Substitutions in a minibinder against a BON domain protein

The binder covers a helical face of a BON domain-containing protein from Planctomycetia, along with a neighbouring strand and loops. This surface has aromatic side chains at one end, glutamines in the middle, and several charged residues.

Target sequence: MTTSSINDVQPRAQSALDSSPIYDLHDLHVDRQGKTLLISGSVSSFYHKQLAQEAVRSVCDGIEVINSIRVE

Starting binder, 92 residues: SSEKIERAVERLAEKVREELGDELVVEQVREDLREFLEDYANGKLPDEKEQRELLKKALKTNKEKYTQYEFIIDNKLKVLIAGKEIEVELNQ

Predicted structure:
């Protein structure tokens, strides 16, 4: 079993956004509050808001993801 | 029409209510749809191939009711929520 802790989920989620080929996602923030990850910031389209959400979902399990990204 | 789109939103919201029975979730779906449909009206949605690719990925990962995805594919308005794909005809 690889090392995994609840404290590791937030950095992995943030890294998934930072390493995305979509530039719009690089200024987004992930904050952890207990068993919840909150994604915040702004993007230029609803599609990018959805891609950010999927990027975070793809690297975590068993934690609620709340998408508070604004589309501007 | 804008009226046909508004009717589709209400039909979809009703189906979400029937599936999940949670008024807070229904209101969150309405708010998401408003934002999504603004992009649709402005021609900002990706093509259907890109939407289908995201839907396929999201179906594998999304089990929660507060993480919602919206799509327009095959002239249907779709919400993916709580591991369920719920849809209505957009222009009917």
């Amino acid at each position: 079993m690889t090392t995994s802790s609840i404290n590791d989920v937030q950095p992995r989620a943030q890294s998934a956004l930072d390493s995305s080929p979509i530039y719009d996602l690089h200024d987004l923030h992930v904050d952890r509050q207990g068993k919840t990850l909150l994604i915040s910031g702004s993007v230029s389209s609803f599609y990018h808001k959805q891609l950010a959400q999927e990027a975070v979902r793809s690297v975590c399990d068993g934690i609620e993801v709340i998408n508070s990204i604004r589309v501007e | 029409s804008s009226e046909k789109i508004e009717r589709a939103v209400e039909r979809l919201a009703e189906k979400v209510r029937e599936e999940l029975g949670d008024e807070l979730v229904v209101e969150q779906v309405r708010e998401d749809l408003r934002e999504f449909l603004e992009d649709y009206a402005n021609g900002k949605l990706p093509d259907e191939k890109e939407q289908r690719e995201l839907l396929k990925k999201a179906l594998k990962t999304n089990k929660e009711k507060y993480t919602q995805y919206e799509f327009i594919i095959d002239n249907k308005l779709k919400v993916l929520i709580a591991g369920k794909e719920i849809e209505v005809e957009l222009n009917q």

The structures and binding effects here come from a structure prediction model, so they are plausible estimates and not measurements. Each design is compared with the parent sequence, the best one so far. Residues belong to the binder unless assigned to the target.

Design 1 is E35V+E50K+T61S. Glu35 lies against target Phe46 and Val71 and forms a salt bridge with target Lys49. Glu50 grazes target Tyr47, and Thr61 hydrogen-bonds to target Glu54. The design scores far below the parent. The model cannot place it reliably, so there are no contacts to explain the drop.

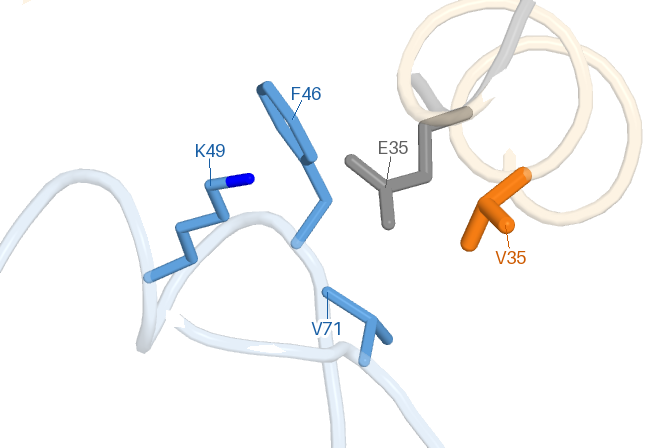
E35V beside target Phe46, Lys49 and Val71, with the old side chain gray, the new one orange and target residues blue. In every panel, a dashed line is a polar contact in that particular model; a bond that most other predictions lack is treated as absent in the text.

Design 2 is A8L+Q68P+E70F. Ala8 has no lasting target contact, the Gln68 backbone bonds to target Gln53, and Glu70 rests on target Phe46 while its backbone bonds to target Gln50. Predicted affinity rises, and this becomes the parent sequence. Both backbone hydrogen bonds survive, and Leu8 stays off the interface. Phe70 plausibly suits the aromatic target Phe46 better than a carboxylate does, and Pro68 may stiffen its loop, but neither is tested alone.

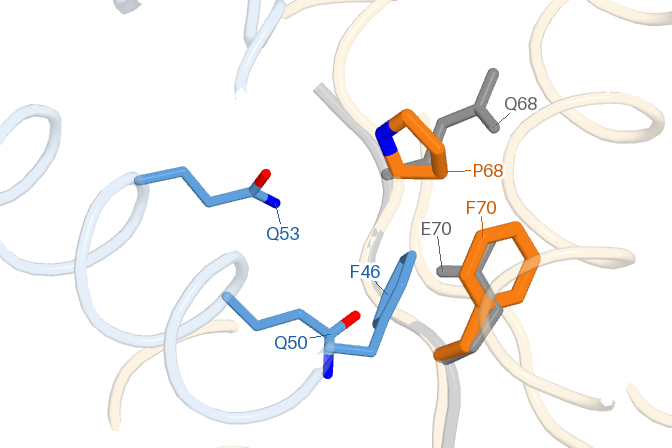
E70F and Q68P with target Phe46, Gln50 and Gln53.

Design 3, N62Y+Y69N, replaces Asn62, which brushes target Arg57, and the strand residue Tyr69, which covers target Gln53, Glu54 and Arg57 and hydrogen-bonds to that glutamate. It ranks worse. Tyr62 finds no steady partner, while Asn69 hydrogen-bonds to target Gln50, Gln53, Glu54 and Arg57. These exposed bonds may not repay the lost ring packing.

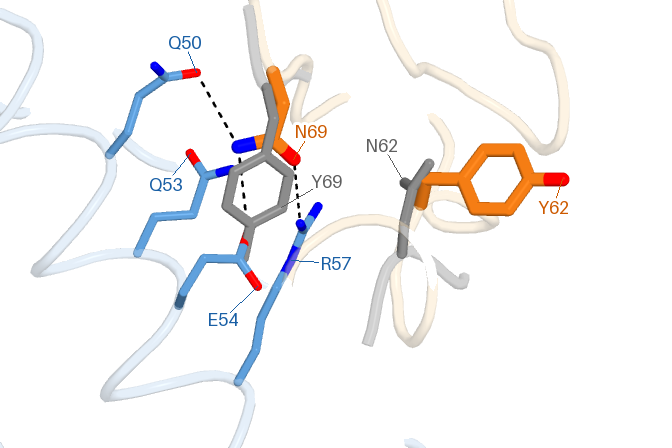
Y69N and N62Y with target Gln50, Gln53, Glu54 and Arg57.

Design 4 is F36M+N62Q+E64K. Phe36 touches target Phe46, Asn62 skims target Arg57, and binder Glu64 pairs with that arginine while lying against target Glu64. The prediction is about level with the parent. Met36 keeps the contact, whereas Gln62 and Lys64 hold none, so the salt bridge looks dispensable.

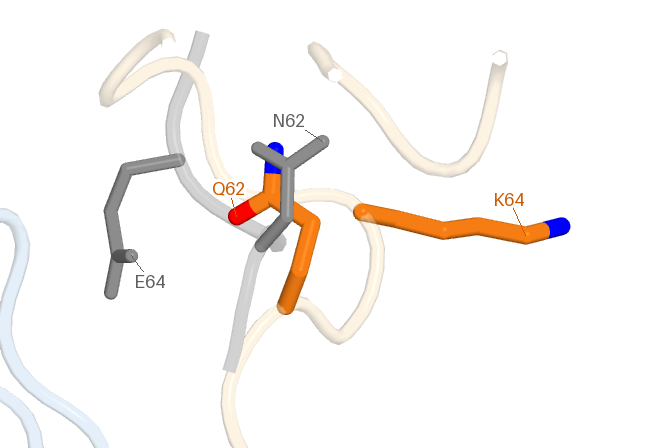
E64K and N62Q, with the old binder laid onto the new pose and no target residue near enough to draw.

Design 5, D47S+E64G, changes two loop acids: Asp47, without a steady partner, and Glu64, next to target Arg57 and Glu64. It comes out ahead in the prediction and becomes the parent sequence. Ser47 stays unengaged and Gly64 hardly reaches the target, but the Lys65 backbone now bonds to target Glu64. Less negative charge or a more adaptable loop could explain the gain.

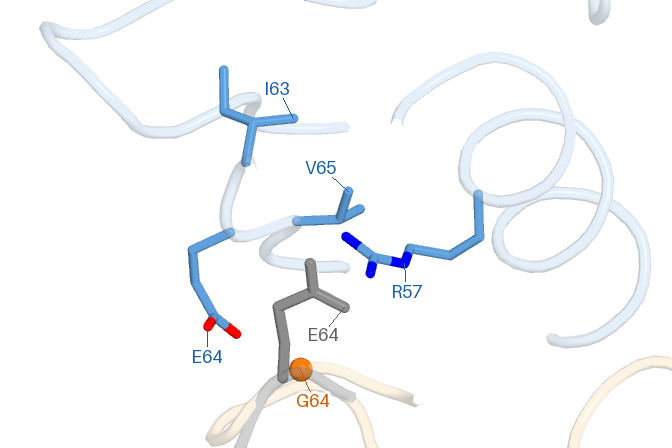
E64G with target Arg57, Ile63, Glu64 and Val65.

Design 6 is D39E+L54T+K65L. Asp39 hydrogen-bonds to the backbone of target Phe46, Leu54 lies across target Tyr47, Gln50 and Glu54, and the Lys65 backbone bonds to target Glu64. Predicted affinity falls sharply. Glu39 keeps its bond, Thr54 bonds to target Tyr47 and touches target Leu51, and Leu65 trades its bond for packing. Lys44 also releases target Ser44. The longer acid or the smaller side chain at 54 may disturb the fit.

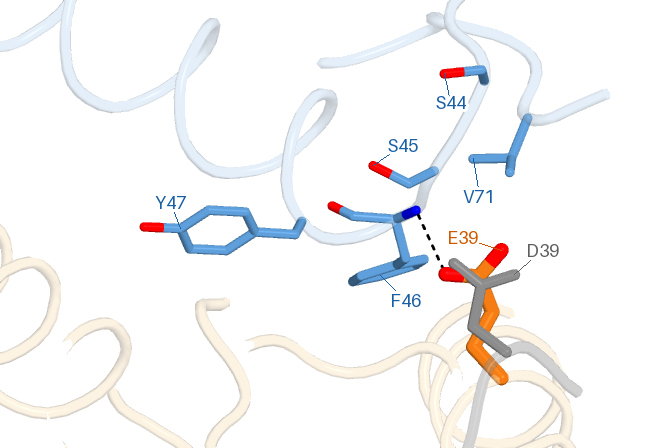
D39E with target Ser44, Ser45, Phe46, Tyr47 and Val71.

In design 7, E50R+T67R+Y69N, the outgoing residues are Glu50 near target Tyr47, Thr67 against target Gln53 and bonded to the target Val65 backbone, and Tyr69 on target Gln53 and Glu54. It ranks far worse, and no dependable binding arrangement emerges. Y69N appeared in a milder loss earlier, suggesting that one or both arginines add harm.

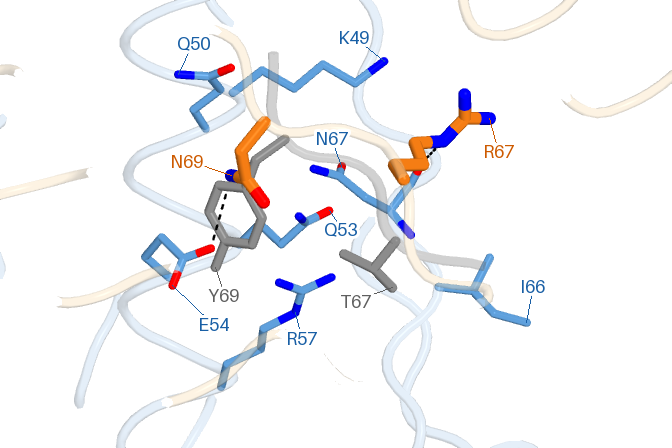
T67R and Y69N with target residues including Gln50, Gln53, Glu54 and Arg57.

Design 8, F36L+L54M, alters Phe36 on target Phe46 and Leu54 on target Tyr47, Gln50 and Glu54. It is expected to be a weaker binder. Leu36 keeps its partner, but Met54 exchanges target Glu54 for target Leu51, and Thr61 loses its hydrogen bond. The flexible methionine may seat the third helix less well.

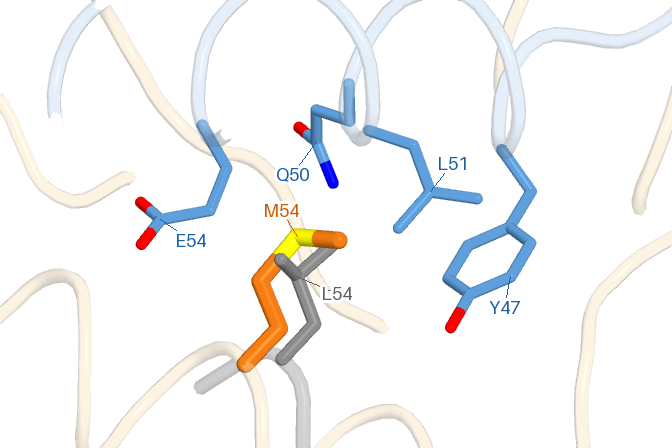
L54M with target Tyr47, Gln50, Leu51 and Glu54.

Design 9 is T67K+P68F+Y69F. All three old residues contact target Gln53, while Thr67 also bonds to target Val65 and Tyr69 to target Glu54. It scores far below the parent. Phe68 keeps the backbone bond, but Lys67 sits by the like-charged target Arg57, and Phe69 lacks the hydroxyl needed to bond to target Glu54. The loop's backbone bonds to target Glu64 vanish too. Repulsion and lost hydrogen bonds probably both contribute.

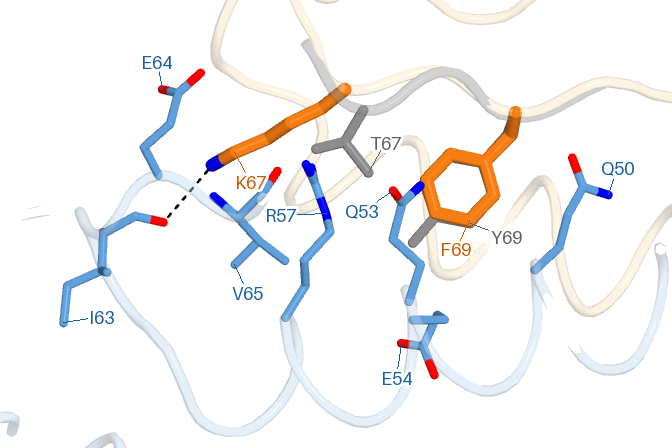
Y69F and T67K with target residues including Gln53, Glu54, Arg57 and Val65.

Design 10, F36A+F70M, replaces both phenylalanines that meet target Phe46. It comes out behind in the prediction. Ala36 and Met70 still reach that ring, but Glu35 and Asp39 no longer pack against it, suggesting a looser pocket.

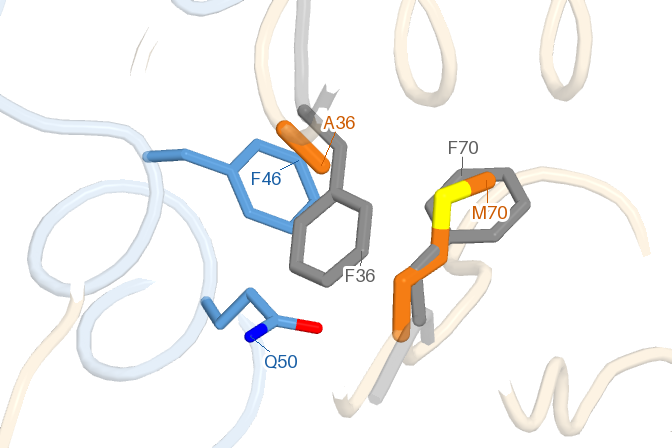
F70M and F36A with target Phe46 and Gln50.

Design 11 is D32K+E35S+Y66F. Asp32 and Glu35 both pair with target Lys49, and Tyr66 lies on target Glu64 and Ile66. Predicted affinity falls. Lys32 bonds to the target Asn67 backbone but sits close to target Lys49, Ser35 retains only target Phe46, and Phe66 scarcely meets the target. Replacing both salt bridges with a repulsion is a plausible cause.

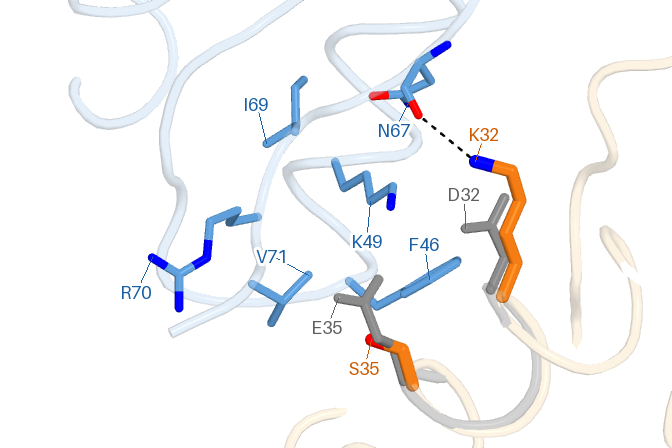
E35S and D32K with target residues including Phe46, Lys49 and Asn67.

Design 12, E35M+E50R+L54I, changes Glu35 at target Phe46, Lys49 and Val71, along with Glu50 and Leu54 beside target Tyr47. It ranks far worse. Met35 packs without a salt bridge, Arg50 hydrogen-bonds to target Tyr47, and Ile54 gives up target Gln50 and Glu54 while gaining target Leu51. Like threonine, isoleucine branches near the backbone and may fit poorly here. A positive residue at 50 again accompanies a large loss, though its contacts do not show why.

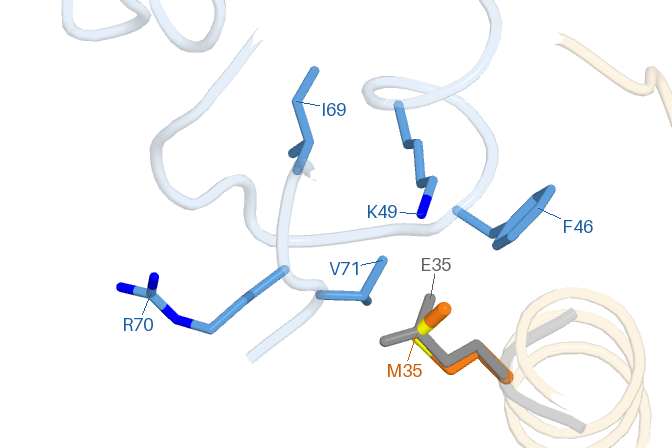
E35M with target Phe46, Lys49, Ile69, Arg70 and Val71.

Design 13 is D39Y+G64R+Y69T. Asp39 bonds to the target Phe46 backbone, Gly64 skirts target Arg57 and Glu64, and Tyr69 covers target Gln53 and Glu54. A much weaker binder is expected. Tyr39 packs on target Phe46 and Val71 without the hydrogen bond, Arg64 has no steady partner, and Thr69 makes polar contacts much as Asn69 did. Losing the Asp39 bond and the Tyr69 ring may both matter.

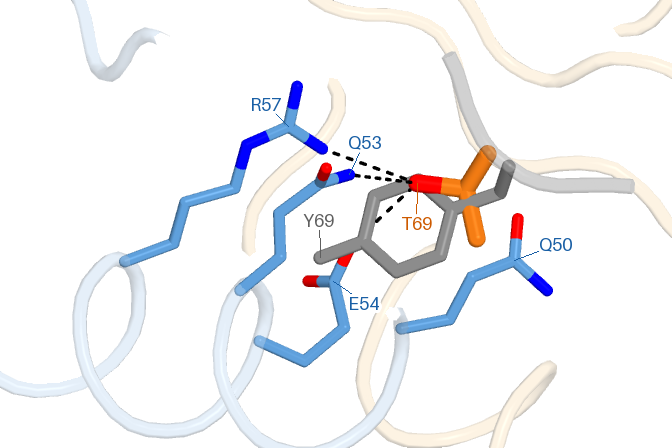
Y69T with target Gln50, Gln53, Glu54 and Arg57.

Design 14, F36L+E50N+Y66R, replaces Phe36 on target Phe46, Glu50 at the edge of target Tyr47, and Tyr66 on target Glu64 and Ile66. Predicted affinity is essentially unchanged. Leu36 and Asn50 behave like their predecessors, and Arg66 loses the packing but keeps a backbone bond to target Glu64. Tolerance of F36L here points toward L54M as the liability in design 8.

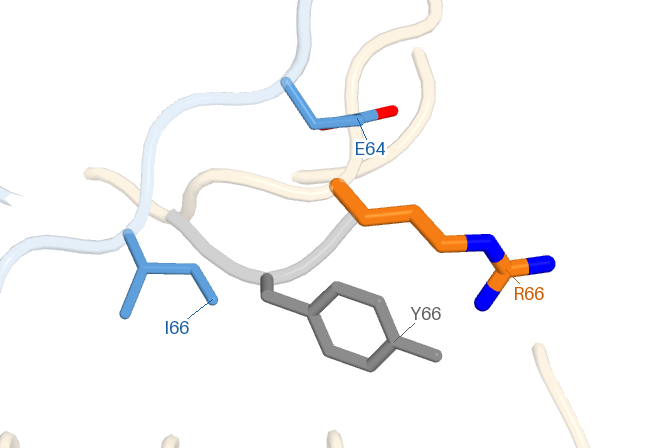
Y66R with target Glu64 and Ile66.

Design 15 is P46M+K65N. Pro46 rests on target Tyr47, and the Lys65 backbone bonds to target Glu64. The design scores below the parent. Met46 keeps its partner, while Asn65 lies against target Arg57 and Glu64 without the bond. Losing proline's rigidity may be the cost, since design 14 shed the same bond harmlessly.

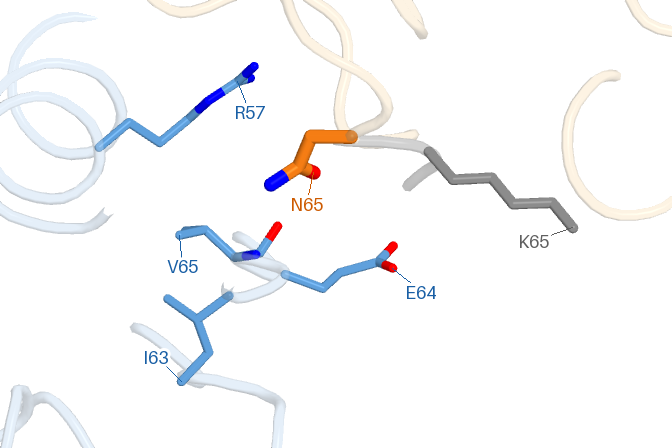
K65N with target Arg57, Ile63, Glu64 and Val65.

In design 16, E35K+K57L+K63E, Glu35 starts out paired with target Lys49, Lys57 against target Glu54, and Lys63 just within reach of target Arg57. It ranks about the same. Lys35 touches only target Phe46, while Leu57 and Glu63 keep the old contacts. The salt bridge from 35 appears unnecessary, unless the other substitutions compensate.

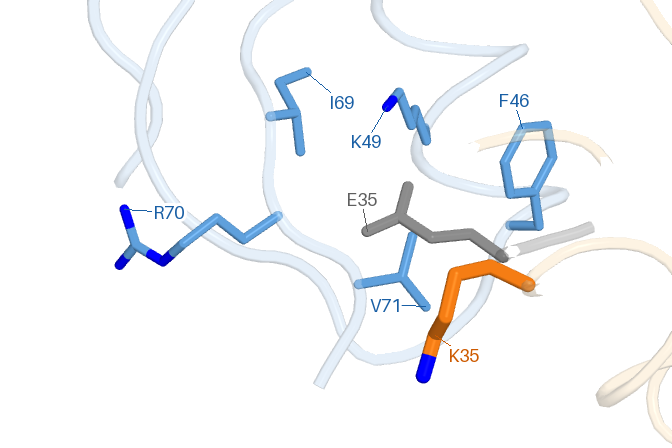
E35K with target Phe46, Lys49, Ile69, Arg70 and Val71.

Design 17, E35D+E50M, shortens the acid facing target Lys49 and replaces the one grazing target Tyr47. The prediction hardly moves. Asp35 keeps target Phe46 but no salt bridge, and Met50 settles against target Tyr47. That packing may offset the hydrogen bonds to target Glu54 that Thr61 and Tyr69 lose.

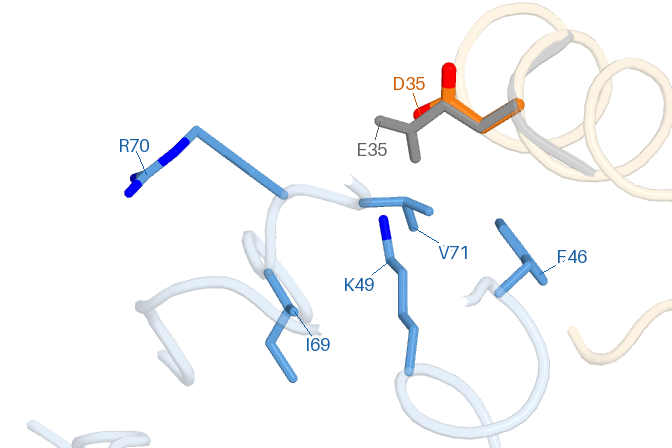
E35D with target Phe46, Lys49, Ile69, Arg70 and Val71.

Design 18 is L54F+Y66H. Leu54 spans target Tyr47, Gln50 and Glu54, and Tyr66 covers target Glu64 and Ile66. It scores level with the parent. Phe54 keeps leucine's partners and adds target Leu51, while His66 preserves the packing and hydrogen-bonds to target Glu64. Unlike the other replacements at 54, phenylalanine still reaches target Glu54, which may be why it is tolerated.

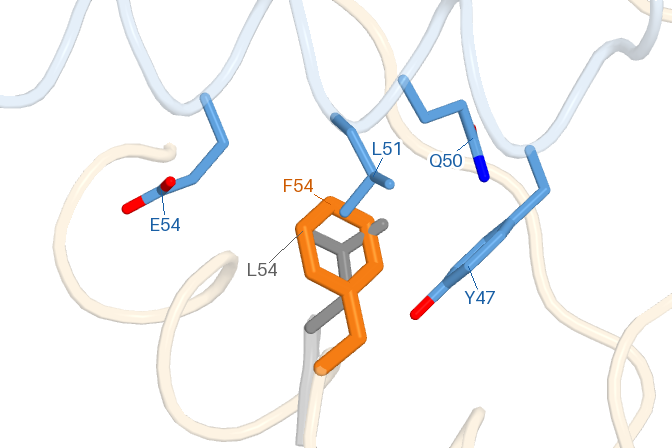
L54F with target Tyr47, Gln50, Leu51 and Glu54.

Design 19 is E50F+G64Y+K65H. Glu50 brushes target Tyr47, Gly64 brushes target Arg57 and Glu64, and the Lys65 backbone bonds to that glutamate. Predicted affinity holds about steady. Phe50 leans on target Tyr47, Tyr64 stays peripheral, and His65 touches target Arg57 and bonds to target Glu64. Extra packing at these edges seems to bring little.

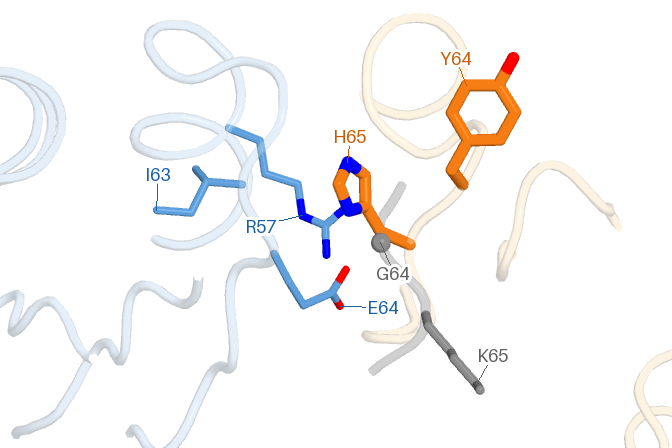
K65H and G64Y with target Arg57, Ile63 and Glu64.

The best overall is design 5, which carries A8L+D47S+E64G+Q68P+E70F. It ranks far better than the starting binder, and its interface is predicted with confidence.

Final sequence: SSEKIERLVERLAEKVREELGDELVVEQVREDLREFLEDYANGKLPSEKEQRELLKKALKTNKGKYTPYFFIIDNKLKVLIAGKEIEVELNQ

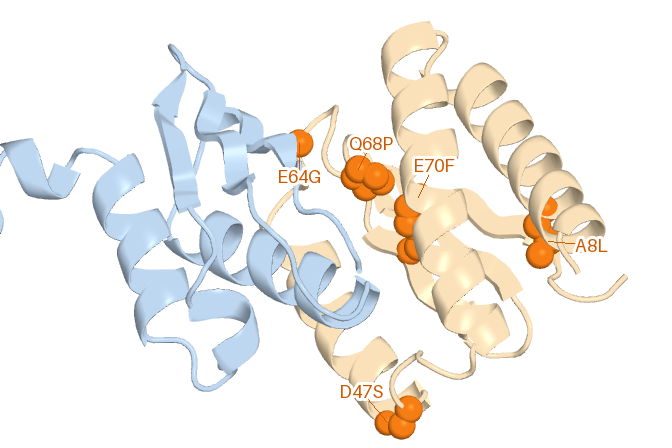
The whole final complex, with the target pale blue, the binder pale orange and side chains that differ from the start as orange spheres.

Because substitutions always come in groups, the preferences of single positions are inferred. The predictions favor enclosing target Phe46 with Phe70 and a sizeable hydrophobic residue at 36, with Asp39 bonding to its backbone and Asp32 facing target Lys49. Along the target helix they favor Pro46 on target Tyr47, leucine or phenylalanine at 54, and Tyr69, which offers both a ring and a hydroxyl to target Glu54. Beside the target strand they favor a loop that bonds largely through backbone groups, with Thr67, Pro68 and glycine or another uncharged residue at 64.

Position 66 accepts varied side chains, as does 50 if they are not positive, and 35 tolerates either charge. The predictions disfavor designs that replace Asp39 or Tyr69, remove both phenylalanines around target Phe46, put a hydrophobic residue at 35, use threonine, isoleucine or methionine at 54, or place a positive charge at 32, 50 or 67.